# Mutating an antibody against dihydroneopterin aldolase

The target was dihydroneopterin aldolase: MPTDAQNACFEAGIKFGSLYHQFAGTPVSPESADSLARAIEESIANQPYCEAVRVTIRRDELEAALEDATADYTELTGRFLDVEMDIEYEGTAVQTKMEMEDGYPLMKLVSVEE

The starting antibody Fv had a heavy chain (HC) and a light chain (LC), each numbered sequentially here: VH: QVQLQESGPGLVAPSQSLSITCTVSGFSVTGHHVNWVRQPPGKGLEWLGMIKSDDKKYYNSALKSRLSISKDNSKSQVFLKMNSLHTDDTARYYCARSVQRIFDYWGQGTTVTVSS VL: DIVLTQSPASLSASVGETVTITCRASGNIEGRLAWYQQKQGKSPQLLVYYAERLADGVPSRFSGSGSGTQYSLKINSLQPDDFGSYYCQHDNRLYTFGGGTKLEIK

Backbone model:
């Protein structure tokens, strides 16, 4: 039988996948970044086992991506996202962060507390 | 509208037990977490504990042996019990809802005096 | 366990002045810090969460900042209604408050 810690980590992965799948490709600009981040947080925070979600859309990365562009916006990708989640499953608490590694938005465990 | 209201005994003798009721409206205790926080006269805030929407409970580690939190979902009530009272337990007691690990709504608080 | 140390414990300032209140954590709390205002005789109210985000309805003259172990609440253009006590709070499944800062308006 999977442990509560294993189930908590699995739930964290599901929440990250849901967040990324639902919002990747959404138009974003440095001007709209904060409001989009709040909308993502509100959408995910209602899900089971999610105690907190913190989303930051990196304005510095958006500005860099737009430096040579003719448009004032780009599509939201993991390049621009910092995500932290607190998950609690049956008393086990998991903290996670998303981190870009070699162009991939990798979710990482920060801590697991039983 | 989200509201929380505390009801307690006012005056309690040392060594006795304290019981306080938090009655909530505008949200479900099966959908949100409720916390207890106290404030001694002229002093700061102290978190006492929390009952989560799923009945899981967490307590201030220094007070854990004396505290019990419970709820009655049908009455929309959360209860705090504290045993073995000292005069140092004299304080204003608040209940508060937590969301995203912050306290977004607070009751008015109820004052409990522990005195002979 | 994380301990939060607020300073100053009290201060007085005139309407229109700018003040800064600090909160120091005993270890890195990675921005997991909220600020609450408690007016005399009233319940606490959320001002700032995640170190720098204003709660809904909070005037823009309030601002939070900080990282790691050092955090601040800044109040520009003090109004008469701003006097009272201010508390920082950290969360990690369990909750902890700072000792408070009392702000008196002259």
């Amino acid at each position: 039988m999977p442990t509560d810690a294993q189930n908590a980590c699995f739930e964290a992965g599901i929440k990250f996948g849901s967040l990324y799948h639902q919002f990747a490709g959404t138009p974003v600009s440095p001007e709209s970044a904060d409001s989009l981040a709040r909308a993502i947080e509100e959408s995910i925070a209602n899900q089971p086992y999610c105690e907190a979600v913190r989303v930051t859309i990196r304005r510095d990365e958006l500005e860099a991506a737009l430096e040579d562009a003719t448009a004032d916006y780009t599509e939201l990708t993991g390049r621009f996202l910092d995500v932290e989640m607190d998950i609690e499953y049956e008393g086990t608490a998991v903290q996670t962060k998303m981190e870009m590694e070699d162009g991939y938005p990798l979710m990482k465990l920060v801590s697991v507390e039983e | 509208q989200v509201q929380l209201q505390e009801s307690g005994p006012g005056l309690v003798a040392p060594s006795q037990s304290l019981s306080i009721t938090c009655t909530v409206s505008g949200f479900s205790v099966t959908g949100h977490h409720v916390n207890w926080v106290r404030q001694p006269p002229g002093k700061g805030l102290e978190w006492l504990g929390m009952i989560k929407s799923d009945d899981k409970k967490y307590y201030n580690s220094a007070l854990k042996s004396r505290l019990s939190i419970s709820k009655d979902n049908s009455k929309s009530q959360v209860f705090l019990k504290m045993n073995s009272l000292h005069t140092d337990d004299t304080a204003r007691y608040y209940c508060a809802r937590s969301v995203q690990r912050i306290f977004d709504y607070w009751g008015q608080g109820t004052t409990v005096t522990v005195s002979s | 366990d994380i301990v939060l140390t607020q300073s100053p414990a009290s201060l007085s300032a005139s309407v229109g002045e700018t003040v800064t209140i600090t909160c120091r954590a005993s270890g890195n709390i990675e921005g997991r810090l909220a600020w609450y205002q408690q007016k005399q005789g009233k319940s606490p109210q959320l001002l700032v969460y995640y170190a720098e985000r204003l709660a809904d309805g909070v005037p823009s003259r309030f601002s939070g900042s900080g990282s790691g172990t050092q955090y601040s609440l800044k109040i520009n253009s003090l109004q008469p209604d701003d006097f009272g006590s201010y508390y920082c709070q950290h969360d990690n499944r369990l909750y902890t408050f700072g000792g408070g800062t009392k702000l008196e308006i002259k």

The antibody sat on an acidic patch of strands. HC K52 formed salt bridges with target E51 and E88, HC R101 and LC R32 paired with target D86, and LC R53 reached target E41 on a helix. All structures and binding effects here are model predictions, so experiments might show something different.

## 1. HC K56->R, LC Y50->W

HC K56 packed against target E90 and G91, and LC Y50 against target R54. My read on this mutant was a probable gain in predicted affinity, and it became the incumbent, the best design so far.

HC R56 added a salt bridge to target E90. LC W50 spread across target A52, V53, R54 and E84, with a backbone hydrogen bond to R54. Either the charge pairing or the broader ring could have helped.

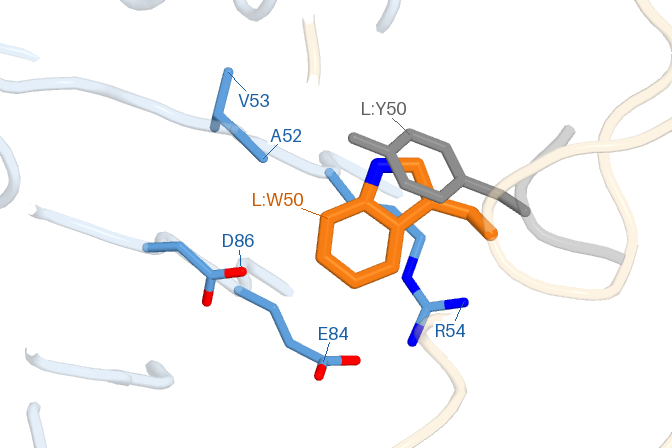
LC Y50->W near target A52, V53, R54 and E84, with the old side chain gray, the new one orange and target residues blue. These views use one predicted model apiece and draw its polar contacts as dashes; the text follows the consensus of the predictions, so the two can differ.

## 2. HC K52->R, LC R32->A

HC K52 bridged target E51 and E88, while LC R32 bridged target E84 and D86 and touched Q95. The predicted effect on binding was strongly unfavorable.

HC R52 kept its salt bridges, but LC A32 only grazed target R54. Leaving the acids without their LC partner seemed the likelier cause.

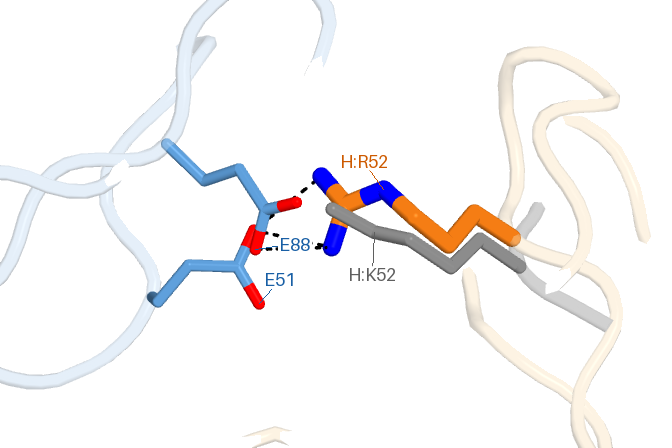
HC K52->R beside target E51 and E88.

## 3. HC V29->L, HC R101->K, LC D91->N

Only HC R101 had steady contacts, packing against target E51 and A52 and pairing with D86. Taken together, these mutations appeared to favor binding in the model, and all were carried forward.

HC K101 kept the salt bridge, while the other new residues made no lasting contact. LC N91 removed a negative charge near an acidic surface, which may have helped.

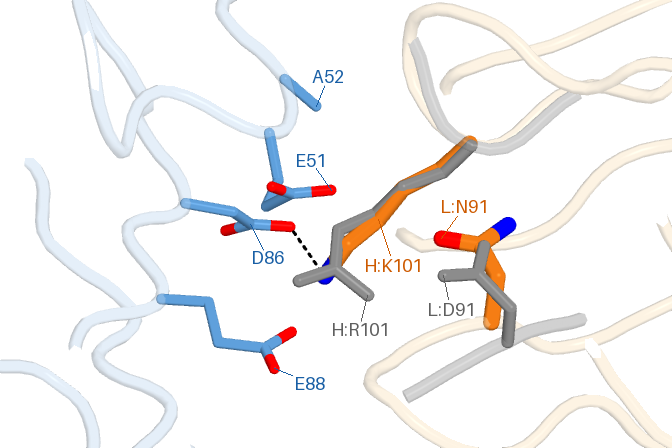
HC R101->K and LC D91->N near target E51, A52, D86 and E88.

## 4. HC K52->G, LC E30->L

HC K52 paired with target E51 and E88, and LC E30 rested on target V110. Of the incumbent and this mutant, the better predicted binder was the incumbent.

LC L30 still touched target V110, but glycine had no side chain to offer the acids, which probably explained the loss.

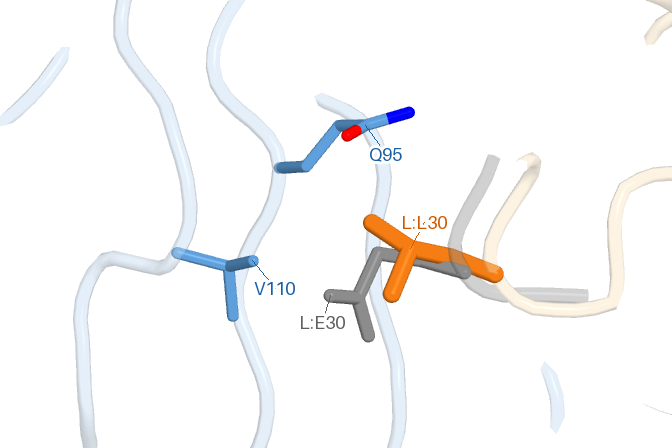
LC E30->L near target Q95 and V110.

## 5. HC Y58->I, LC R32->G, LC D56->E

HC Y58 packed against and hydrogen-bonded to target E88. LC R32 contacted target D86 and Q95, and LC D56 had no steady partner. Predicted binding was greatly diminished.

HC I58 lost target E88, LC G32 lost the salt bridge, and LC E56 stayed uninvolved. Either lost anchor could have been responsible.

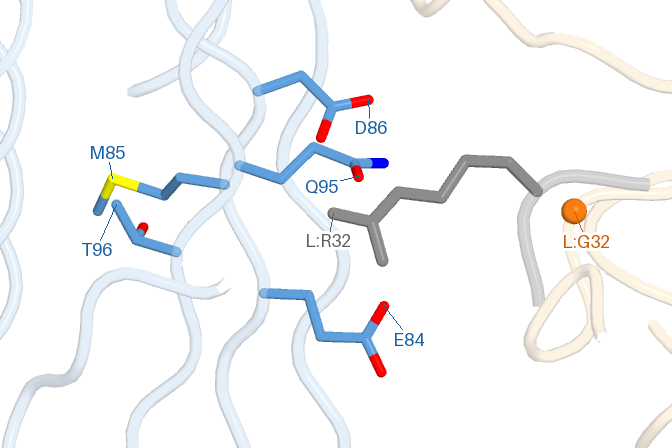
LC R32->G near target E84, D86 and Q95.

## 6. HC Y58->S, LC N92->L, LC R93->E

HC Y58 held target E88, and LC N92 brushed target E113. LC R93 packed against target E88, A93 and E113 and hydrogen-bonded to the G91 backbone. The computed verdict was severe impairment.

LC L92 reached target Q95, but HC S58 lost contact and LC E93 put a negative charge beside target E113. Repulsion plausibly compounded the missing tyrosine.

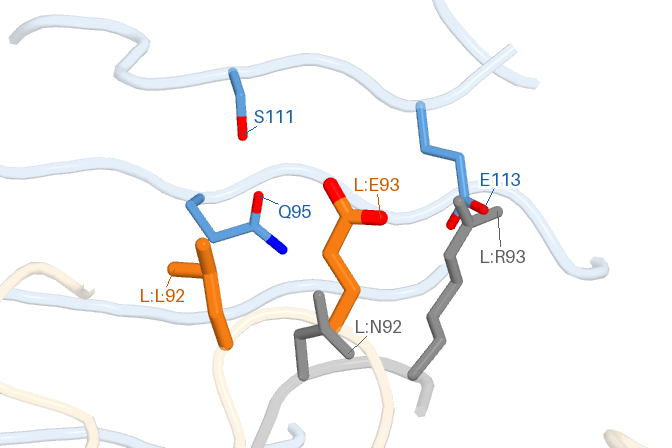
LC R93->E and N92->L near target Q95, S111 and E113, with the old binder laid onto the new pose.

## 7. HC R56->Y, HC K101->R

HC R56 paired with target E90, and HC K101 with target D86. I read the prediction as no real difference, so the incumbent stayed.

HC Y56 kept the packing without the salt bridge, while HC R101 bridged both target D86 and E88. The changes may have offset each other, or both mattered little.

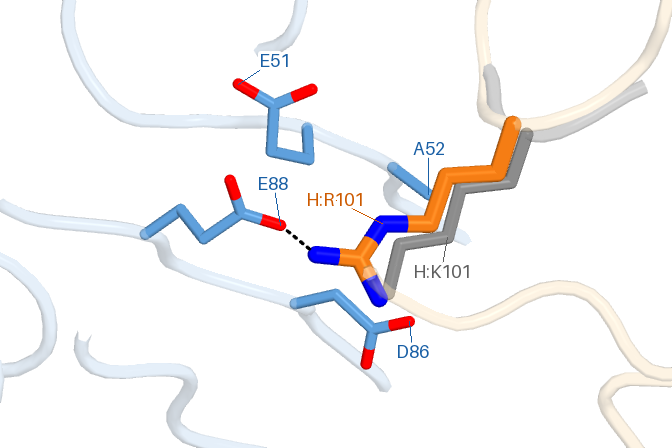
HC K101->R near target E51, A52, D86 and E88.

## 8. HC Q100->I, LC R93->Y

HC Q100 packed on target A52 and hydrogen-bonded to the V53 backbone, while LC R93 bonded to the target G91 backbone. The modelled effect on binding was unfavorable.

HC I100 made only glancing contacts, and LC Y93 retained just target A93. Both hydrogen bonds vanished, suggesting that bulk was a poor substitute for well-placed polar groups.

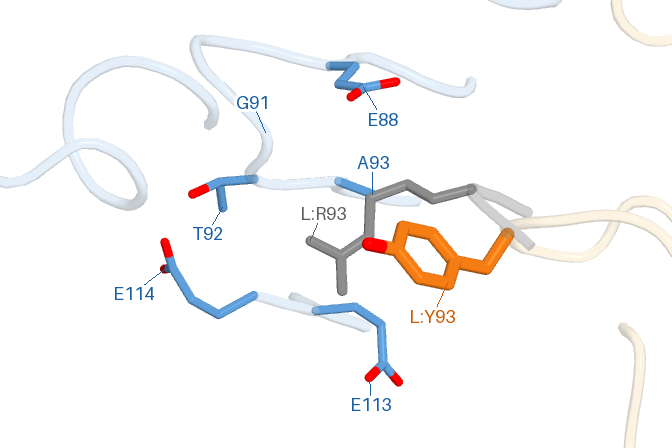
LC R93->Y near target G91, A93 and E113.

## 9. LC W50->M, LC E52->Y, LC R53->A

LC W50 covered target A52 through R54, and LC E52 paired with target R54. LC R53 bridged target E41 and bonded to the V55 backbone. As a set, the mutations appeared to strongly disfavor binding in the model.

LC M50 covered less, Y52 merely packed against target R54, and A53 hardly reached it. Losing the loop's salt bridges along with its broad ring was the likely cost.

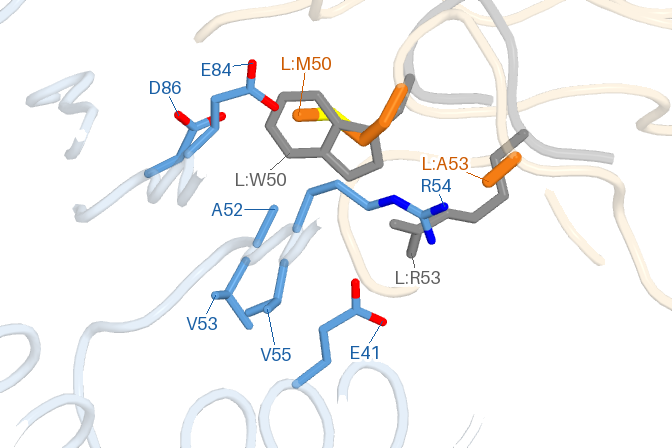
LC W50->M and R53->A near target E41, A52, V53, R54 and V55.

## 10. LC R32->Q, LC R93->T

LC R32 paired with target D86, and LC R93 lay among target E88, G91, A93 and E113. Between this mutant and the incumbent, the prediction favored the incumbent by far.

LC Q32 still hydrogen-bonded to target D86, but LC T93 only skimmed target A93. Neutral polar groups apparently could not replace this pair of arginines.

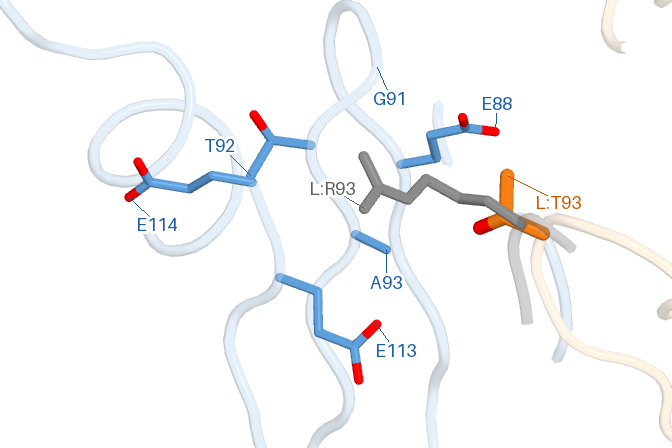
LC R93->T near target E88, G91, A93 and E113.

## 11. HC K52->S, LC R53->D

HC K52 bridged target E51 and E88, and LC R53 held target E41 and V55. Expected binding was diminished.

HC S52 lost contact, and HC R56 left target E90 for the abandoned acids. LC D53 paired with target R54 instead of E41. The new pairings seemingly did not repay the old ones.

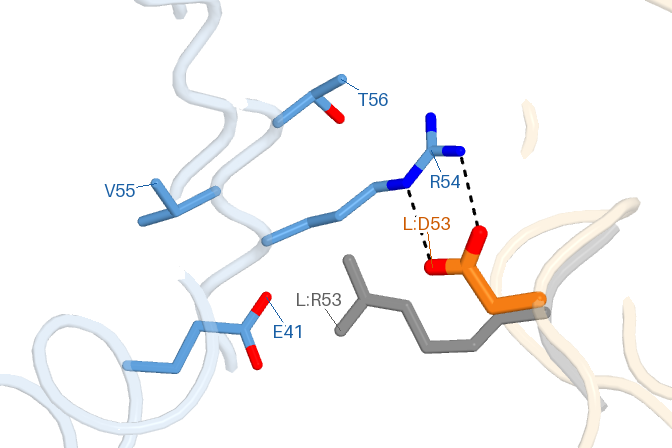
LC R53->D near target E41, R54 and V55.

## 12. HC Y58->D, LC R32->K

HC Y58 hydrogen-bonded to target E88, and LC R32 contacted target D86 and Q95. With both replaced, the predicted verdict was heavy impairment.

LC K32 kept the salt bridge but lost target Q95. HC D58 set acid against acid at target E88, and HC K52 lost target E51. The aspartate was the stronger suspect, though lysine was never tested alone.

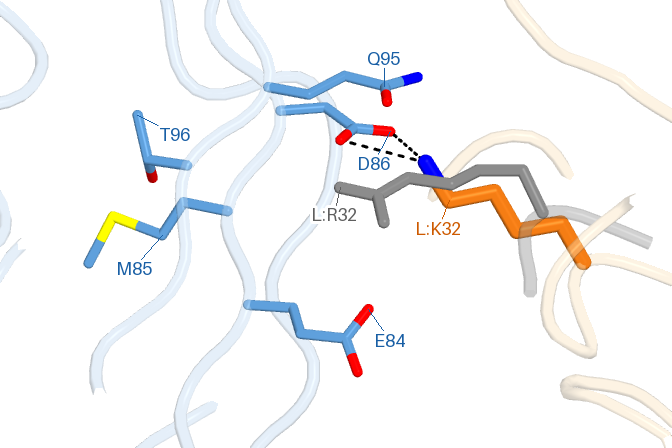
LC R32->K near target E84, D86 and Q95.

## 13. HC Q100->F, LC W50->F, LC R53->S

HC Q100, LC W50 and LC R53 hydrogen-bonded along target V53, R54 and V55, respectively. My read was a probable large loss in predicted affinity.

LC F50 preserved the packing and HC F100 touched target A45, but those hydrogen bonds disappeared, as did the salt bridge to target E41 with LC S53. Packing alone seemed insufficient along this strand.

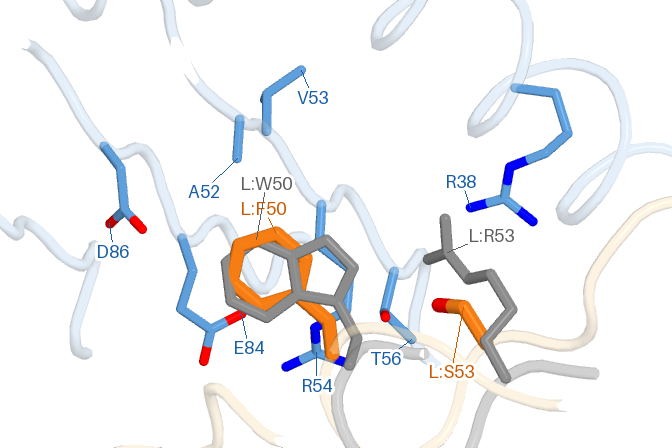
LC W50->F and R53->S near target R38, A52, V53 and R54.

## 14. HC K52->R, HC Y58->N, HC Q100->N

HC K52 and Y58 shared target E88, while HC Q100 bonded to the target V53 backbone. The computed effect on binding was very unfavorable.

HC R52 and N100 kept their predecessors' polar contacts, but HC N58 scarcely reached target E88. HC H33 also lost target E51, and HC R56 lost target E90. The missing tyrosine was a plausible cause, although arginine may have disturbed its neighbors.

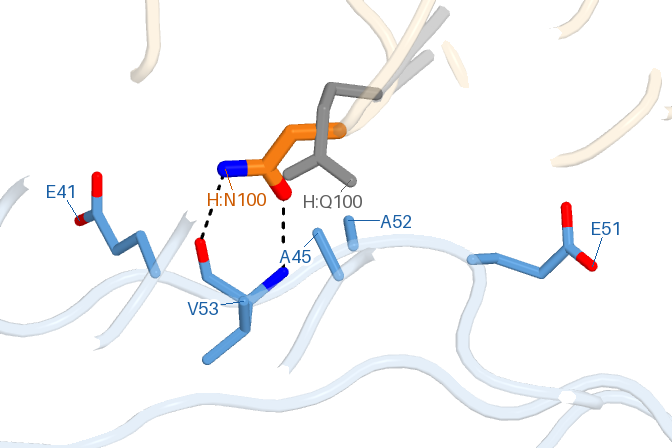
HC Q100->N near target A45, A52 and V53.

## 15. LC E52->D, LC N92->G

LC E52 paired with target R54, and LC N92 lightly touched target E113. Together, the mutations appeared to favor predicted binding, and both were kept.

LC D52 preserved the salt bridge, and LC G92 made no steady contact. The contacts did not explain the gain.

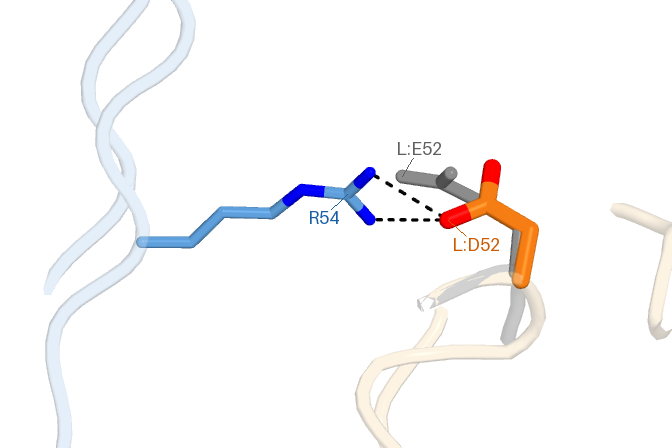
LC E52->D beside target R54.

## What the target wants

The best design combined mutants 1, 3 and 15: VH: QVQLQESGPGLVAPSQSLSITCTVSGFSLTGHHVNWVRQPPGKGLEWLGMIKSDDRKYYNSALKSRLSISKDNSKSQVFLKMNSLHTDDTARYYCARSVQKIFDYWGQGTTVTVSS VL: DIVLTQSPASLSASVGETVTITCRASGNIEGRLAWYQQKQGKSPQLLVYWADRLADGVPSRFSGSGSGTQYSLKINSLQPDDFGSYYCQHNGRLYTFGGGTKLEIK

Its predicted binding was far better than the start's, with a confidently modelled interface.

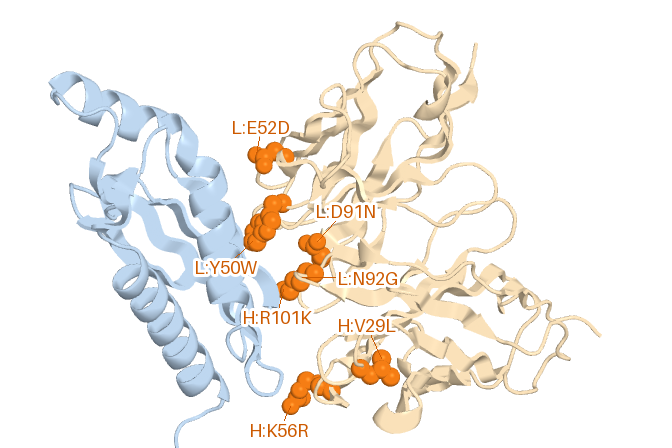
The final complex, with the target pale blue, the binder pale orange and side chains that differ from the start as orange spheres.

The predictions favor positive side chains facing the target's acids: HC K52 at E51 and E88, HC K101 and LC R32 at D86, LC R53 at E41, and LC R93 at E113. HC 56 and 101 look more tolerant, since tyrosine and arginine there were neutral as a pair.

They also favor tyrosine at HC 58 for target E88, a hydrogen-bonding amide at HC 100 for the target V53 backbone, and tryptophan at LC 50 across that strand. An acid suits LC 52, opposite target R54.

The predictions argue against placing acids beside target E88 or E113, stripping away the positive anchors, or trading hydrogen bonds for bulk. Because mutations always came in groups, each position's role remains an inference.